# A Nanobody Against a RING-Type Protein: Mutations and Their Predicted Effects

The target is a RING-type domain-containing protein from Brassiceae.

Target sequence: MAAKEIDVGSSSFSGGDPCPICLGPILQESYLDTCFHKFCFGCIKQWIKVVSSKVSKPLSSVKCPLCKTDNISIIYNFDGHSFDRHYVDPNVTNGFVLTKEQRYRLQCYYTESGLLADVFDVPRFWKLKKFLQPNRWLESWLRRELQALMQEEDVDIILHHLVGVMDSFCKRTEQRRKQETRSGEVFQEQFKSVVAEAARPFLMARTDRFVDELELFLASGLNMEAYDAVYKKRLDKNNSRENGVANEAREGEESTRTRATPNLFLFEEDSD

Starting nanobody, numbered straight along the chain: EVQLVESGGGLVQAGGSLRLSCVASGINISEILMAWYRQPPGNERDWVATILEDETLYADSVKGRFTVSRDNAKNTLYLQMNSLEPEDTATYYCWDQRDQIWGQGTLVTVSS

The predicted pose of the binder on its target:
């Protein structure tokens, strides 16, 4: 006890105790956020899944298997400087509750990209230089998307940074109007590159997909309500077409719901 | 040059009907997304309806009362407005998504 009893609070959280769930060594050490009891990350996640399966509504908290204290999250991956947090309620992240629209948009980032490019005639948007025109809905759209992707209510820093980067690009382009020789494809590449560069420190692997979604919204010229309606209709149509094909192909086999592959080519290292 | 010219606005009693027209020139509306928006007095421009090919979409506030359609032979977009309410009072705009241009608007006033 002498060498290990430096701080009473610390000794209750020390390693070496077996996981209360599996009774083995703790793998990927995890804590419940209120009572600070320790478990294997996999074990406490499975405990939450089991408890959730016994109730008809989503859990917002879980009782500790040891002390019955209500906890809202699991703390894990502590490396001496930082940690990760996993909330029991899948709709709660960092204390911020996503709206219905934000949850929908977050799901869209895991679906196939490019489904709407022909609907909104993206090449024509760049050819006609429509990116130079003000978009009155852009700030509201950016706020919603950034809040969904970052799962934080306050996104003002990146929001204003992105708006500033886009405005600066547009002003430089207007200053060169008489000397301008660039094609729509060059504008597209350069605009998307400067926005991606600005967003990457905040969005990491999701940066390129975010820039693709921003391009779609700008090219649409729609307000957010109309944009979401068109987007949802096309996504539902594509899913119905794929489900119809999959269902016909698997007559006589166990069903799978959908064959749509999310576009998850989120790059954390080099850009594409 | 692409132009959109709305017509058919006017004064109508609550519960009445009105049909708006938007004649397009310089563009073939059958192949592009077309929309109706409206701007109530003192308010922002709100989405009303969208048509793309044979698909139509409506704002919740007008579902079941308004119908968007087009006549490709006349290159004309229509908005049929039924069961009009005073809250439908607005300037109605036709919009071409491809070129992102607006018509001049046509005023609809619904009296109680």
């Amino acid at each position: 006890m002498a060498a290990k009893e430096i701080d009473v609070g610390s000794s209750s959280f020390s390693g070496g105790d077996p996981c209360p769930i599996c009774l083995g060594p703790i793998l990927q050490e995890s804590y419940l956020d209120t009572c600070f009891h320790k478990f294997c990350f996999g074990c406490i996640k499975q405990w939450i899944k089991v408890v959730s399966s016994k109730v008809s509504k989503p859990l917002s908290s879980v009782k500790c298997p040891l002390c019955k204290t209500d906890n809202i999250s699991i703390i894990y991956n502590f490396d001496g400087h930082s940690f990760d947090r996993h909330y029991v309620d899948p709709n709660v992240t960092n204390g911020f509750v996503l709206t219905k629209e934000q949850r929908y948009r977050l799901q869209c980032y895991y679906t196939e990209s490019g489904l709407l490019a022909d609907v909104f005639d993206v090449p024509r948007f760049w050819k006609l230089k429509k990116f130079l025109q003000p978009n009155r809905w852009l700030e509201s759209w950016l706020r919603r998307e950034l809040q969904a992707l970052m799962q934080e209510e306050d996104v003002d820093i990146i929001l204003h940074h992105l708006v500033g980067v886009m405005d600066s690009f547009c002003k430089r382009t207007e200053q060169r109007r008489k000397q301008e020789t660039r094609s729509g494809e060059v504008f597209q590449e350069q605009f998307k590159s400067v926005v991606a560069e600005a967003a990457r420190p905040f969005l990491m692997a999701r940066t390129d997909r975010f820039v693709d979604e921003l391009e779609l919204f700008l090219a649409s010229g729609l307000n957010m309500e109309a944009y979401d309606a068109v987007y949802k209709k096309r996504l539902d149509k594509n899913n119905s077409r794929e489900n119809g094909v999959a269902n016909e192909a698997r007559e006589g086999e166990e069903s799978t719901r959908t064959r749509a592959t999310p576009n998850l080519f989120l790059f954390e290292e080099d850009s594409d | 040059e692409v132009q959109l010219v709305e017509s058919g606005g006017g004064l109508v009693q609550a519960g009445g009907s009105l049909r708006l027209s938007c004649v397009a020139s310089g563009i073939n509306i059958s192949e592009i997304l077309m929309a109706w928006y409206r701007q109530p007095p003192g308010n922002e421009r709100d989405w009303v309806a969208t048509i793309l090919e044979d698909e139509t979409l409506y704002a919740d506030s007008v579902k079941g009362r308004f119908t968007v359609s087009r006549d490709n032979a006349k290159n004309t977009l229509y908005l049929q407005m039924n069961s009009l309410e005073p809250e439908d009072t607005a300037t109605y705009y036709c919009w071409d998504q491809r070129d992102q241009i607006w018509g001049q608007g046509t005023l609809v006033t619904v009296s109680s």

Every structure and every binding outcome here is computed by a structure prediction model; no assay has measured any of them.

## Asp99 to Tyr

Q: Is Asp99 to Tyr harmful or helpful?

A: Helpful, apparently: predicted binding improves, and the mutation is carried forward. Asp99 sits in the binder's CDR3, where it forms a salt bridge with the target's Arg124 and a backbone hydrogen bond to Lys130. Tyr99 gives up the salt bridge, keeps the backbone bond and lies against the target's Leu128. The likely reason is that an aromatic ring suits this greasy neighbour better than a charge does.

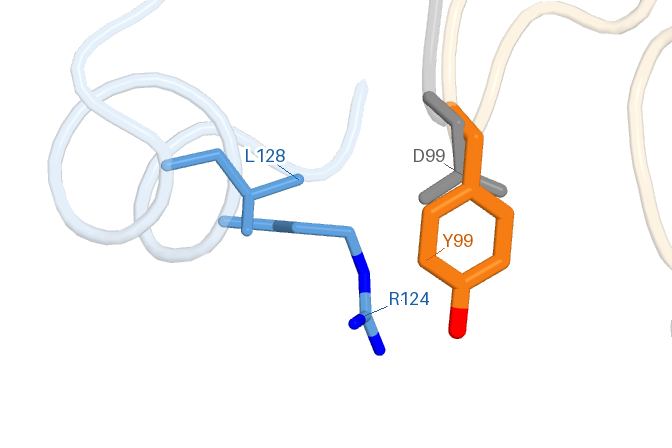
Close-up of Asp99 to Tyr, with the old side chain in gray, the new one in orange and the target's Arg124 and Leu128 in blue. Dashes in these pictures mark polar contacts in a single prediction; a bond that most other predictions lack is treated as absent in the text.

## Leu52 to Trp, Glu53 to Gly, Gln97 to Asn

Q: Could Leu52 to Trp, Glu53 to Gly and Gln97 to Asn together weaken the interaction with the target?

A: Unlikely; the model expects them to strengthen it, and all three join the running best. In CDR2, Leu52 touches only the target's Val119, while Trp52 also covers Val230 and Lys233. Glu53 is only marginally near Arg234 and Lys237, and Gly53 contacts nothing steadily. In CDR3, Asn97 keeps the side-chain bonds to the backbone of Ala219 and Ser220 but loses the one to Phe120. The broader surface of Trp may explain the gain, though the mutations are not separated here.

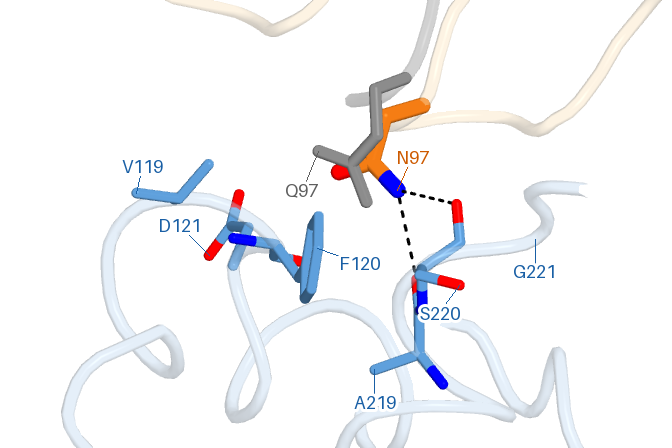
Close-up of Gln97 to Asn, with the target's Val119, Phe120, Asp121, Ala219, Ser220 and Gly221.

## Leu33 to Asp, Leu57 to Asn, Asn97 to Gln

Q: What's the verdict on Leu33 to Asp, Leu57 to Asn and Asn97 to Gln?

A: Unfavourable, with weaker predicted binding, so the running best stays. Leu33, in CDR1, rests on the target's Phe120; Asp33 has only a marginal contact with Val119. In CDR2, Asn57 gains a hydrogen bond to Lys233 but no longer covers Val230. Gln97 recovers the bond to the backbone of Phe120 and loses the one to Ser220. A plausible cause is the charged Asp33 replacing a greasy side chain beside Phe120, but the three mutations cannot be told apart.

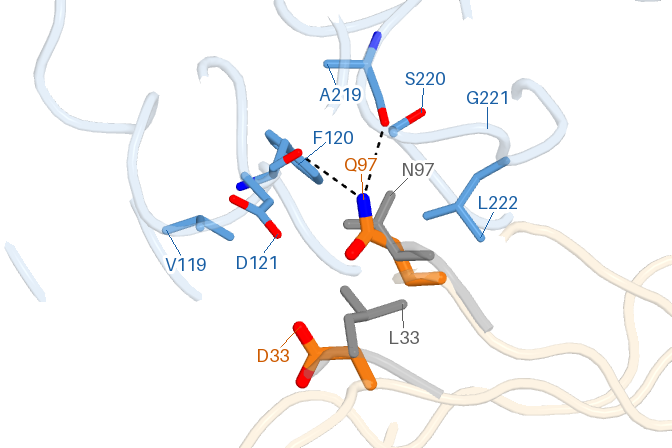
Close-up of Asn97 to Gln and Leu33 to Asp, with the target's Val119, Phe120, Asp121, Ala219, Ser220, Gly221 and Leu222.

## Leu57 to Tyr, Asn97 to Leu, Arg98 to Tyr

Q: Does the mutant with Leu57 to Tyr, Asn97 to Leu and Arg98 to Tyr lose affinity for the target?

A: Yes, some affinity is predicted to be lost, and the mutant is set aside. Tyr57 touches the same target residues as Leu57: Ala229, Val230 and Lys233. Leu97 still covers Phe120 but cannot make Asn97's hydrogen bonds to the backbone of Ala219 and Ser220. Tyr98 reaches Leu128 but gives up Arg98's salt bridge with Asp121. The lost polar contacts in CDR3 may be the cost, though no single mutation can be blamed.

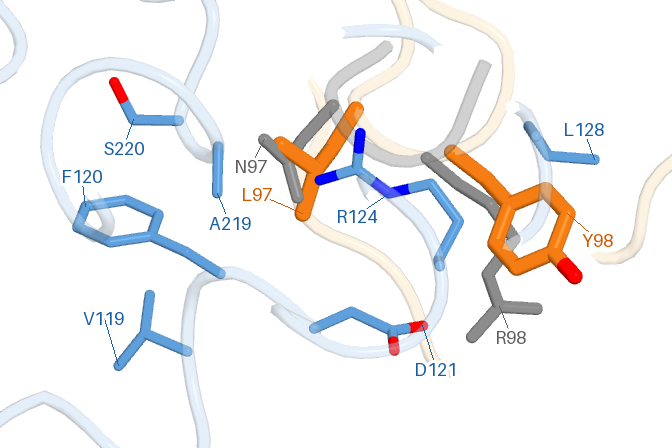
Close-up of Asn97 to Leu and Arg98 to Tyr, with the target's Val119, Phe120, Asp121, Arg124, Leu128, Ala219 and Ser220.

## Ser30 to Asp, Arg98 to Ala

Q: Is the pair Ser30 to Asp and Arg98 to Ala harmful or helpful?

A: Neither, apparently: predicted binding is about the same, and the running best is kept. Residue 30, in CDR1, has no steady target contact before or after. Arg98 has a salt bridge with the target's Asp121 but also sits close to the like-charged Arg124. Ala98 loses both and still touches Arg124. The lost attraction and the relieved repulsion may roughly cancel.

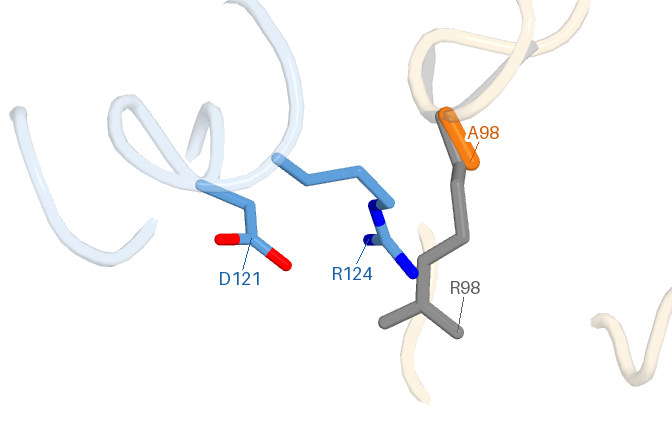
Close-up of Arg98 to Ala, with the target's Asp121 and Arg124.

## Thr50 to His

Q: Could Thr50 to His weaken the interaction with the target?

A: Yes, and the predicted loss is large; the mutation is not kept. Thr50, in CDR2, only grazes the target's Val230, whereas His50 presses firmly against it. Meanwhile Trp52 loses its own contact with Val230, and Glu55 loses its salt bridge with Lys233. The bulkier His probably displaces better contacts made by its neighbours.

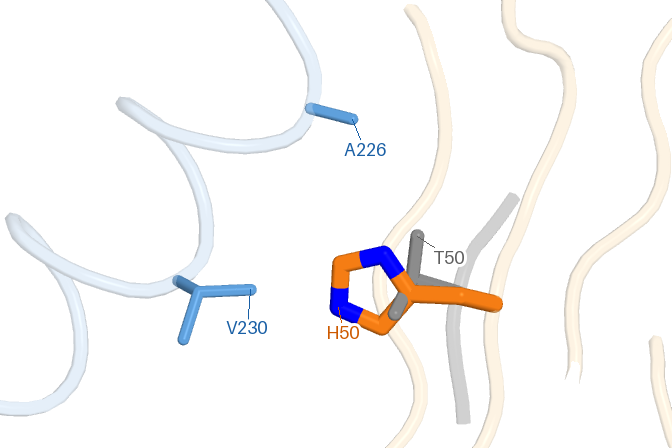
Close-up of Thr50 to His, with the target's Ala226 and Val230.

## Trp95 to Ser, Arg98 to Ala

Q: What's the verdict on Trp95 to Ser with Arg98 to Ala?

A: Favourable: predicted binding improves, and both mutations enter the running best. Trp95, in CDR3, covers the target's Ser220, Gly221 and Leu222; Ser95 touches nothing steadily. Ala98 again keeps only its contact with Arg124. Nearby, Leu33 now reaches Leu222, Ile32 reaches Arg124, and Glu55 lies against Lys233, while Asn97 drops its bonds to Ala219 and Ser220. The smaller Ser may let the neighbours settle closer. The pair is untested apart, although Arg98 to Ala made little difference alongside Ser30 to Asp.

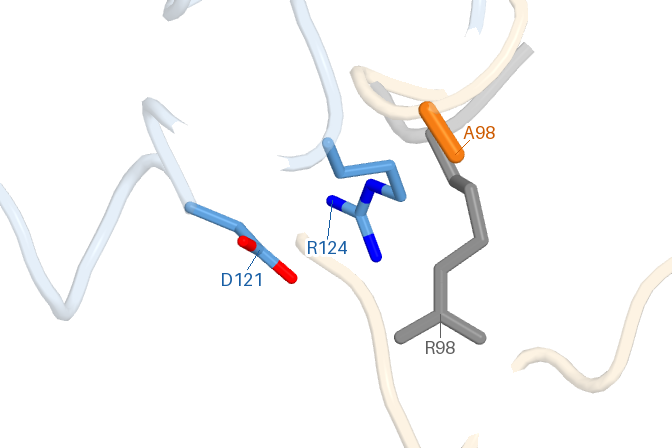
Close-up of Arg98 to Ala, with the target's Asp121 and Arg124.

## Leu33 to Ala, Thr56 to Ile, Tyr58 to Arg

Q: Does the mutant with Leu33 to Ala, Thr56 to Ile and Tyr58 to Arg lose affinity for the target?

A: Yes, a great deal by prediction, and the running best stands. Leu33 covers the target's Phe120 and Leu222, Thr56 is only marginally near Lys233, and Tyr58 has no steady contact. The model cannot place this mutant reliably, so there are no new contacts to compare. Shrinking Leu33 plausibly removes useful greasy surface, but the other two mutations may contribute.

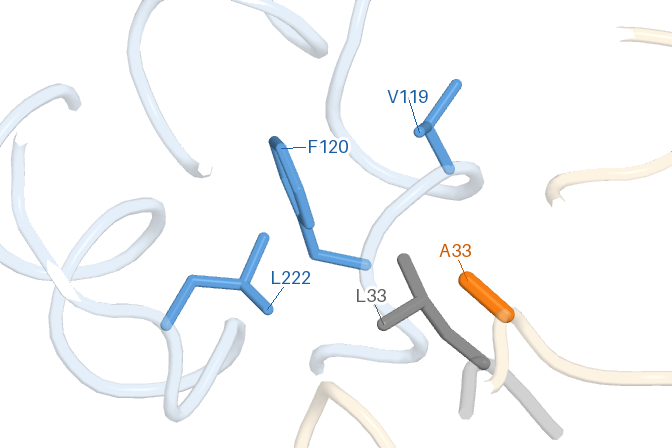
Close-up of Leu33 to Ala, with the target's Val119, Phe120 and Leu222.

## Trp52 to Leu, Ala98 to Tyr

Q: Is the pair Trp52 to Leu and Ala98 to Tyr harmful or helpful?

A: Harmful, apparently: binding is predicted to be weaker, and neither mutation is kept. Trp52 covers the target's Val119, Val230 and Lys233, while Leu52 has only marginal contact with Val119 and Arg234. Tyr98 adds contact with Leu128 and a backbone hydrogen bond to Arg124. Even so, Leu33 comes off Phe120 and Glu55 loses its salt bridge with Lys233. The smaller Leu52 probably leaves too much uncovered, though Tyr98 may share the blame.

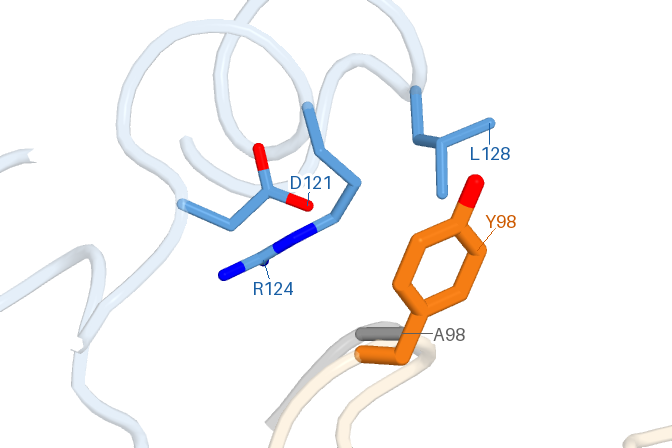
Close-up of Ala98 to Tyr, with the target's Asp121, Arg124 and Leu128.

## Tyr58 to Phe

Q: Could Tyr58 to Phe weaken the interaction with the target?

A: Unlikely; predicted binding stays about the same, and the running best is unchanged. Residue 58, in CDR2, has no steady target contact with either side chain. The one recorded shift is elsewhere, where Ile32 comes off the target's Arg124. Removing a hydroxyl that touches nothing on the target would be expected to matter little.

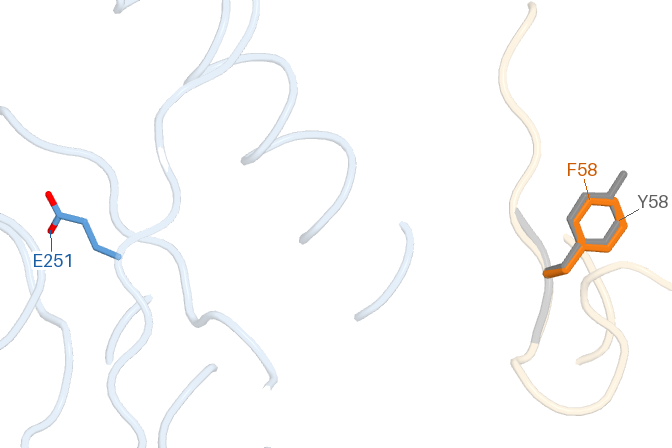
Close-up of Tyr58 to Phe, with the target's Glu251.

## Ala59 to Val

Q: What's the verdict on Ala59 to Val?

A: Neutral: predicted binding is about the same, and the running best stays. Ala59, at the end of CDR2, makes only slight contact with the target's Glu225, and so does Val59. The added bulk is small and greasy, so it probably offers little to a charged neighbour.

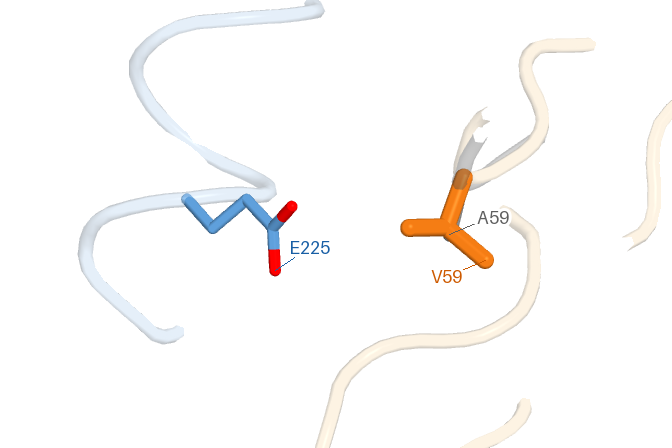
Close-up of Ala59 to Val, with the target's Glu225.

## Trp52 to Ile, Leu57 to Pro, Asn97 to Glu

Q: Does the mutant with Trp52 to Ile, Leu57 to Pro and Asn97 to Glu lose affinity for the target?

A: Yes, the predicted loss is large, and the mutant is dropped. Trp52 covers Val119, Val230 and Lys233 of the target; Leu57 covers Ala229, Val230 and Lys233; Asn97 bonds to the backbone of Phe120 and to Arg124. All three positions change at once and the mutant has no reliable predicted placement, so the contacts cannot show which mutation does the damage.

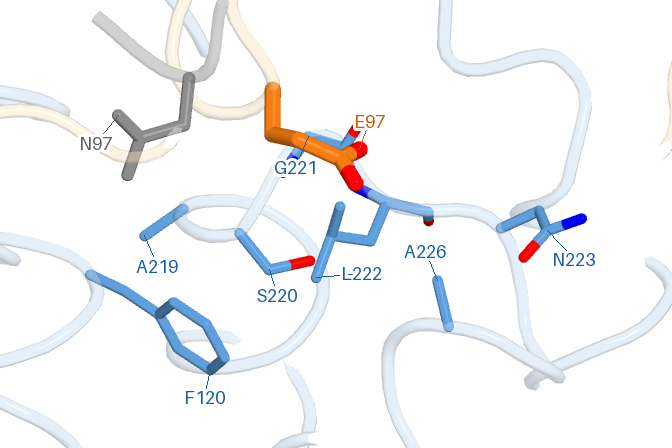
Close-up of Asn97 to Glu, with the mutant laid onto the earlier design's pose and the target's Phe120, Ala219, Ser220, Gly221, Leu222, Asn223 and Ala226 drawn.

## Asn97 to Val

Q: Is Asn97 to Val harmful or helpful?

A: Harmful, apparently, with a large predicted loss; Asn97 stays. Val97 touches the target's Phe120 and Ser220 but makes neither of Asn97's hydrogen bonds, to the backbone of Phe120 and to Arg124. Ile32 and Leu33 also lose contacts, as does the backbone of Gln100. Since this mutation stands alone, the loss is its own, and the likely reason is that a greasy side chain cannot replace Asn's polar bonds.

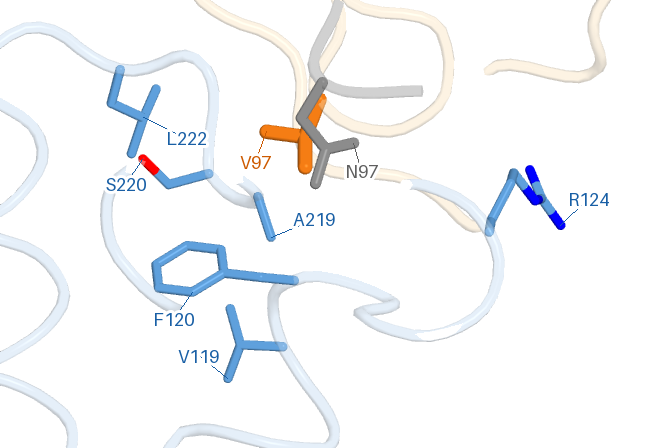
Close-up of Asn97 to Val, with the target's Val119, Phe120, Arg124, Ala219, Ser220 and Leu222.

## Thr50 to Val

Q: Could Thr50 to Val weaken the interaction with the target?

A: Unlikely; binding is predicted to stay about the same, and the running best is retained. Both side chains only graze the target's Leu222, Ala226 and Val230. Val is close to Thr in size, which probably explains why nothing is disturbed.

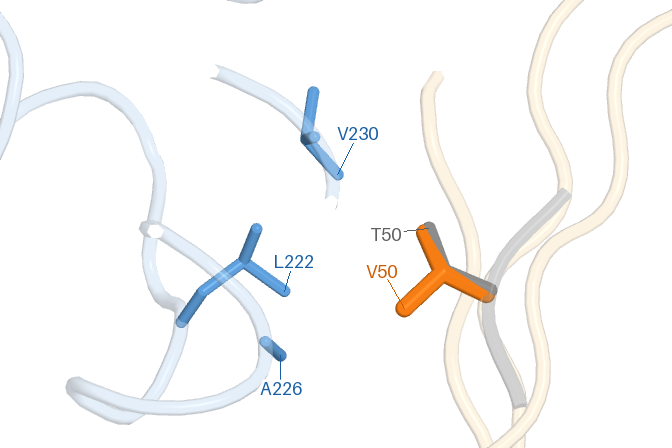
Close-up of Thr50 to Val, with the target's Leu222, Ala226 and Val230.

## Tyr58 to Val

Q: What's the verdict on Tyr58 to Val?

A: Neutral: predicted binding is about the same, and the mutation is not adopted. Neither Tyr58 nor Val58 has a steady target contact. Even this sizeable cut in side-chain bulk makes little difference, presumably because the position does not touch the target.

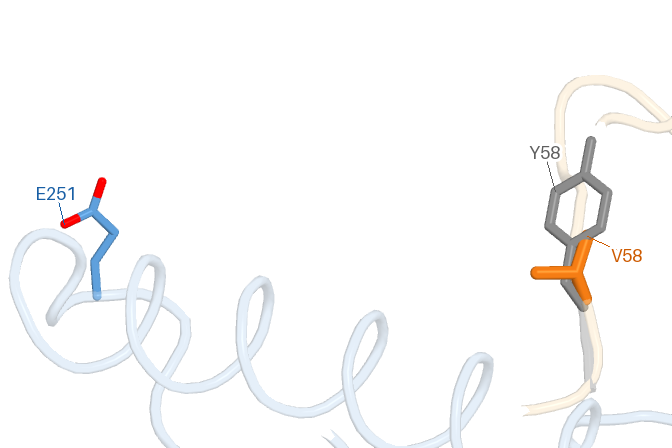
Close-up of Tyr58 to Val, with the target's Glu251.

## Asn97 to Glu

Q: Does the Asn97 to Glu mutant lose affinity for the target?

A: Yes, much of it by prediction, and Asn97 is retained. Glu97 touches the target's Phe120 and Ser220 and bonds to the backbone of Asp121, but loses Asn97's bonds to the backbone of Phe120 and to Arg124. Tyr37 also comes off Trp137, and the backbone of Gln100 loses its bond to Gln133. The new polar bond probably does not make up for those lost, and a negative charge beside Asp121 may add to the cost.

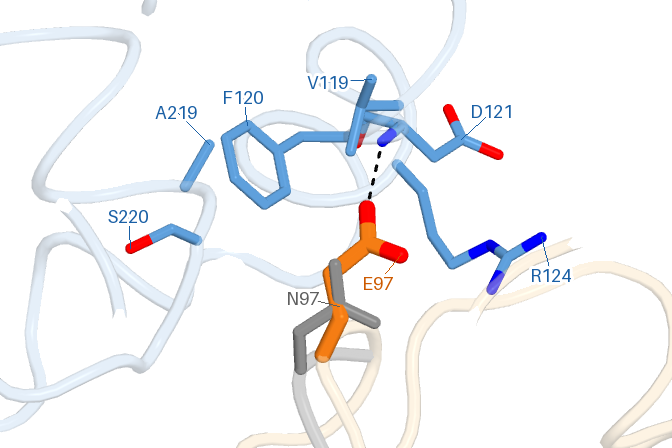
Close-up of Asn97 to Glu, with the target's Val119, Phe120, Asp121, Arg124, Ala219 and Ser220.

## The overall best

The overall best is the mutant that brought in Ser95 and Ala98, on top of Trp52, Gly53, Asn97 and Tyr99. It is predicted to bind far better than the starting design.

Final sequence: EVQLVESGGGLVQAGGSLRLSCVASGINISEILMAWYRQPPGNERDWVATIWGDETLYADSVKGRFTVSRDNAKNTLYLQMNSLEPEDTATYYCSDNAYQIWGQGTLVTVSS

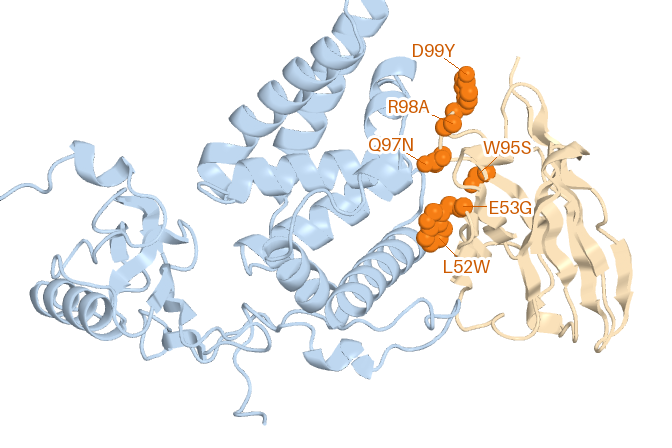
The whole final complex, with the target in pale blue, the binder in pale orange and the side chains that differ from the start as orange spheres.

## What this target wants from a binder

The predictions favor a polar side chain at binder position 97 that bonds to the target around Phe120. Asn serves best here; Val and Glu, each tested alone, are both heavily penalised.

Around it, the predictions favor greasy or aromatic surface. Trp52 spans Val119, Val230 and Lys233, and mutants with Leu or Ile there do worse. Leu33 and Leu57 also look worth keeping, though their replacements were always tested in combination. Tyr99 beside Leu128 is better supported, having been tested alone.

Glu55 faces the target's Lys233 and Lys237, where a negative charge makes sense, although it was never varied. Position 50 favors something small, such as Thr or Val, and His is best avoided. Position 98 tolerates Ala, and Ser95 appears in the best design, though its own effect is not isolated. Positions 58 and 59 accept modest changes with little predicted effect, so they offer little leverage.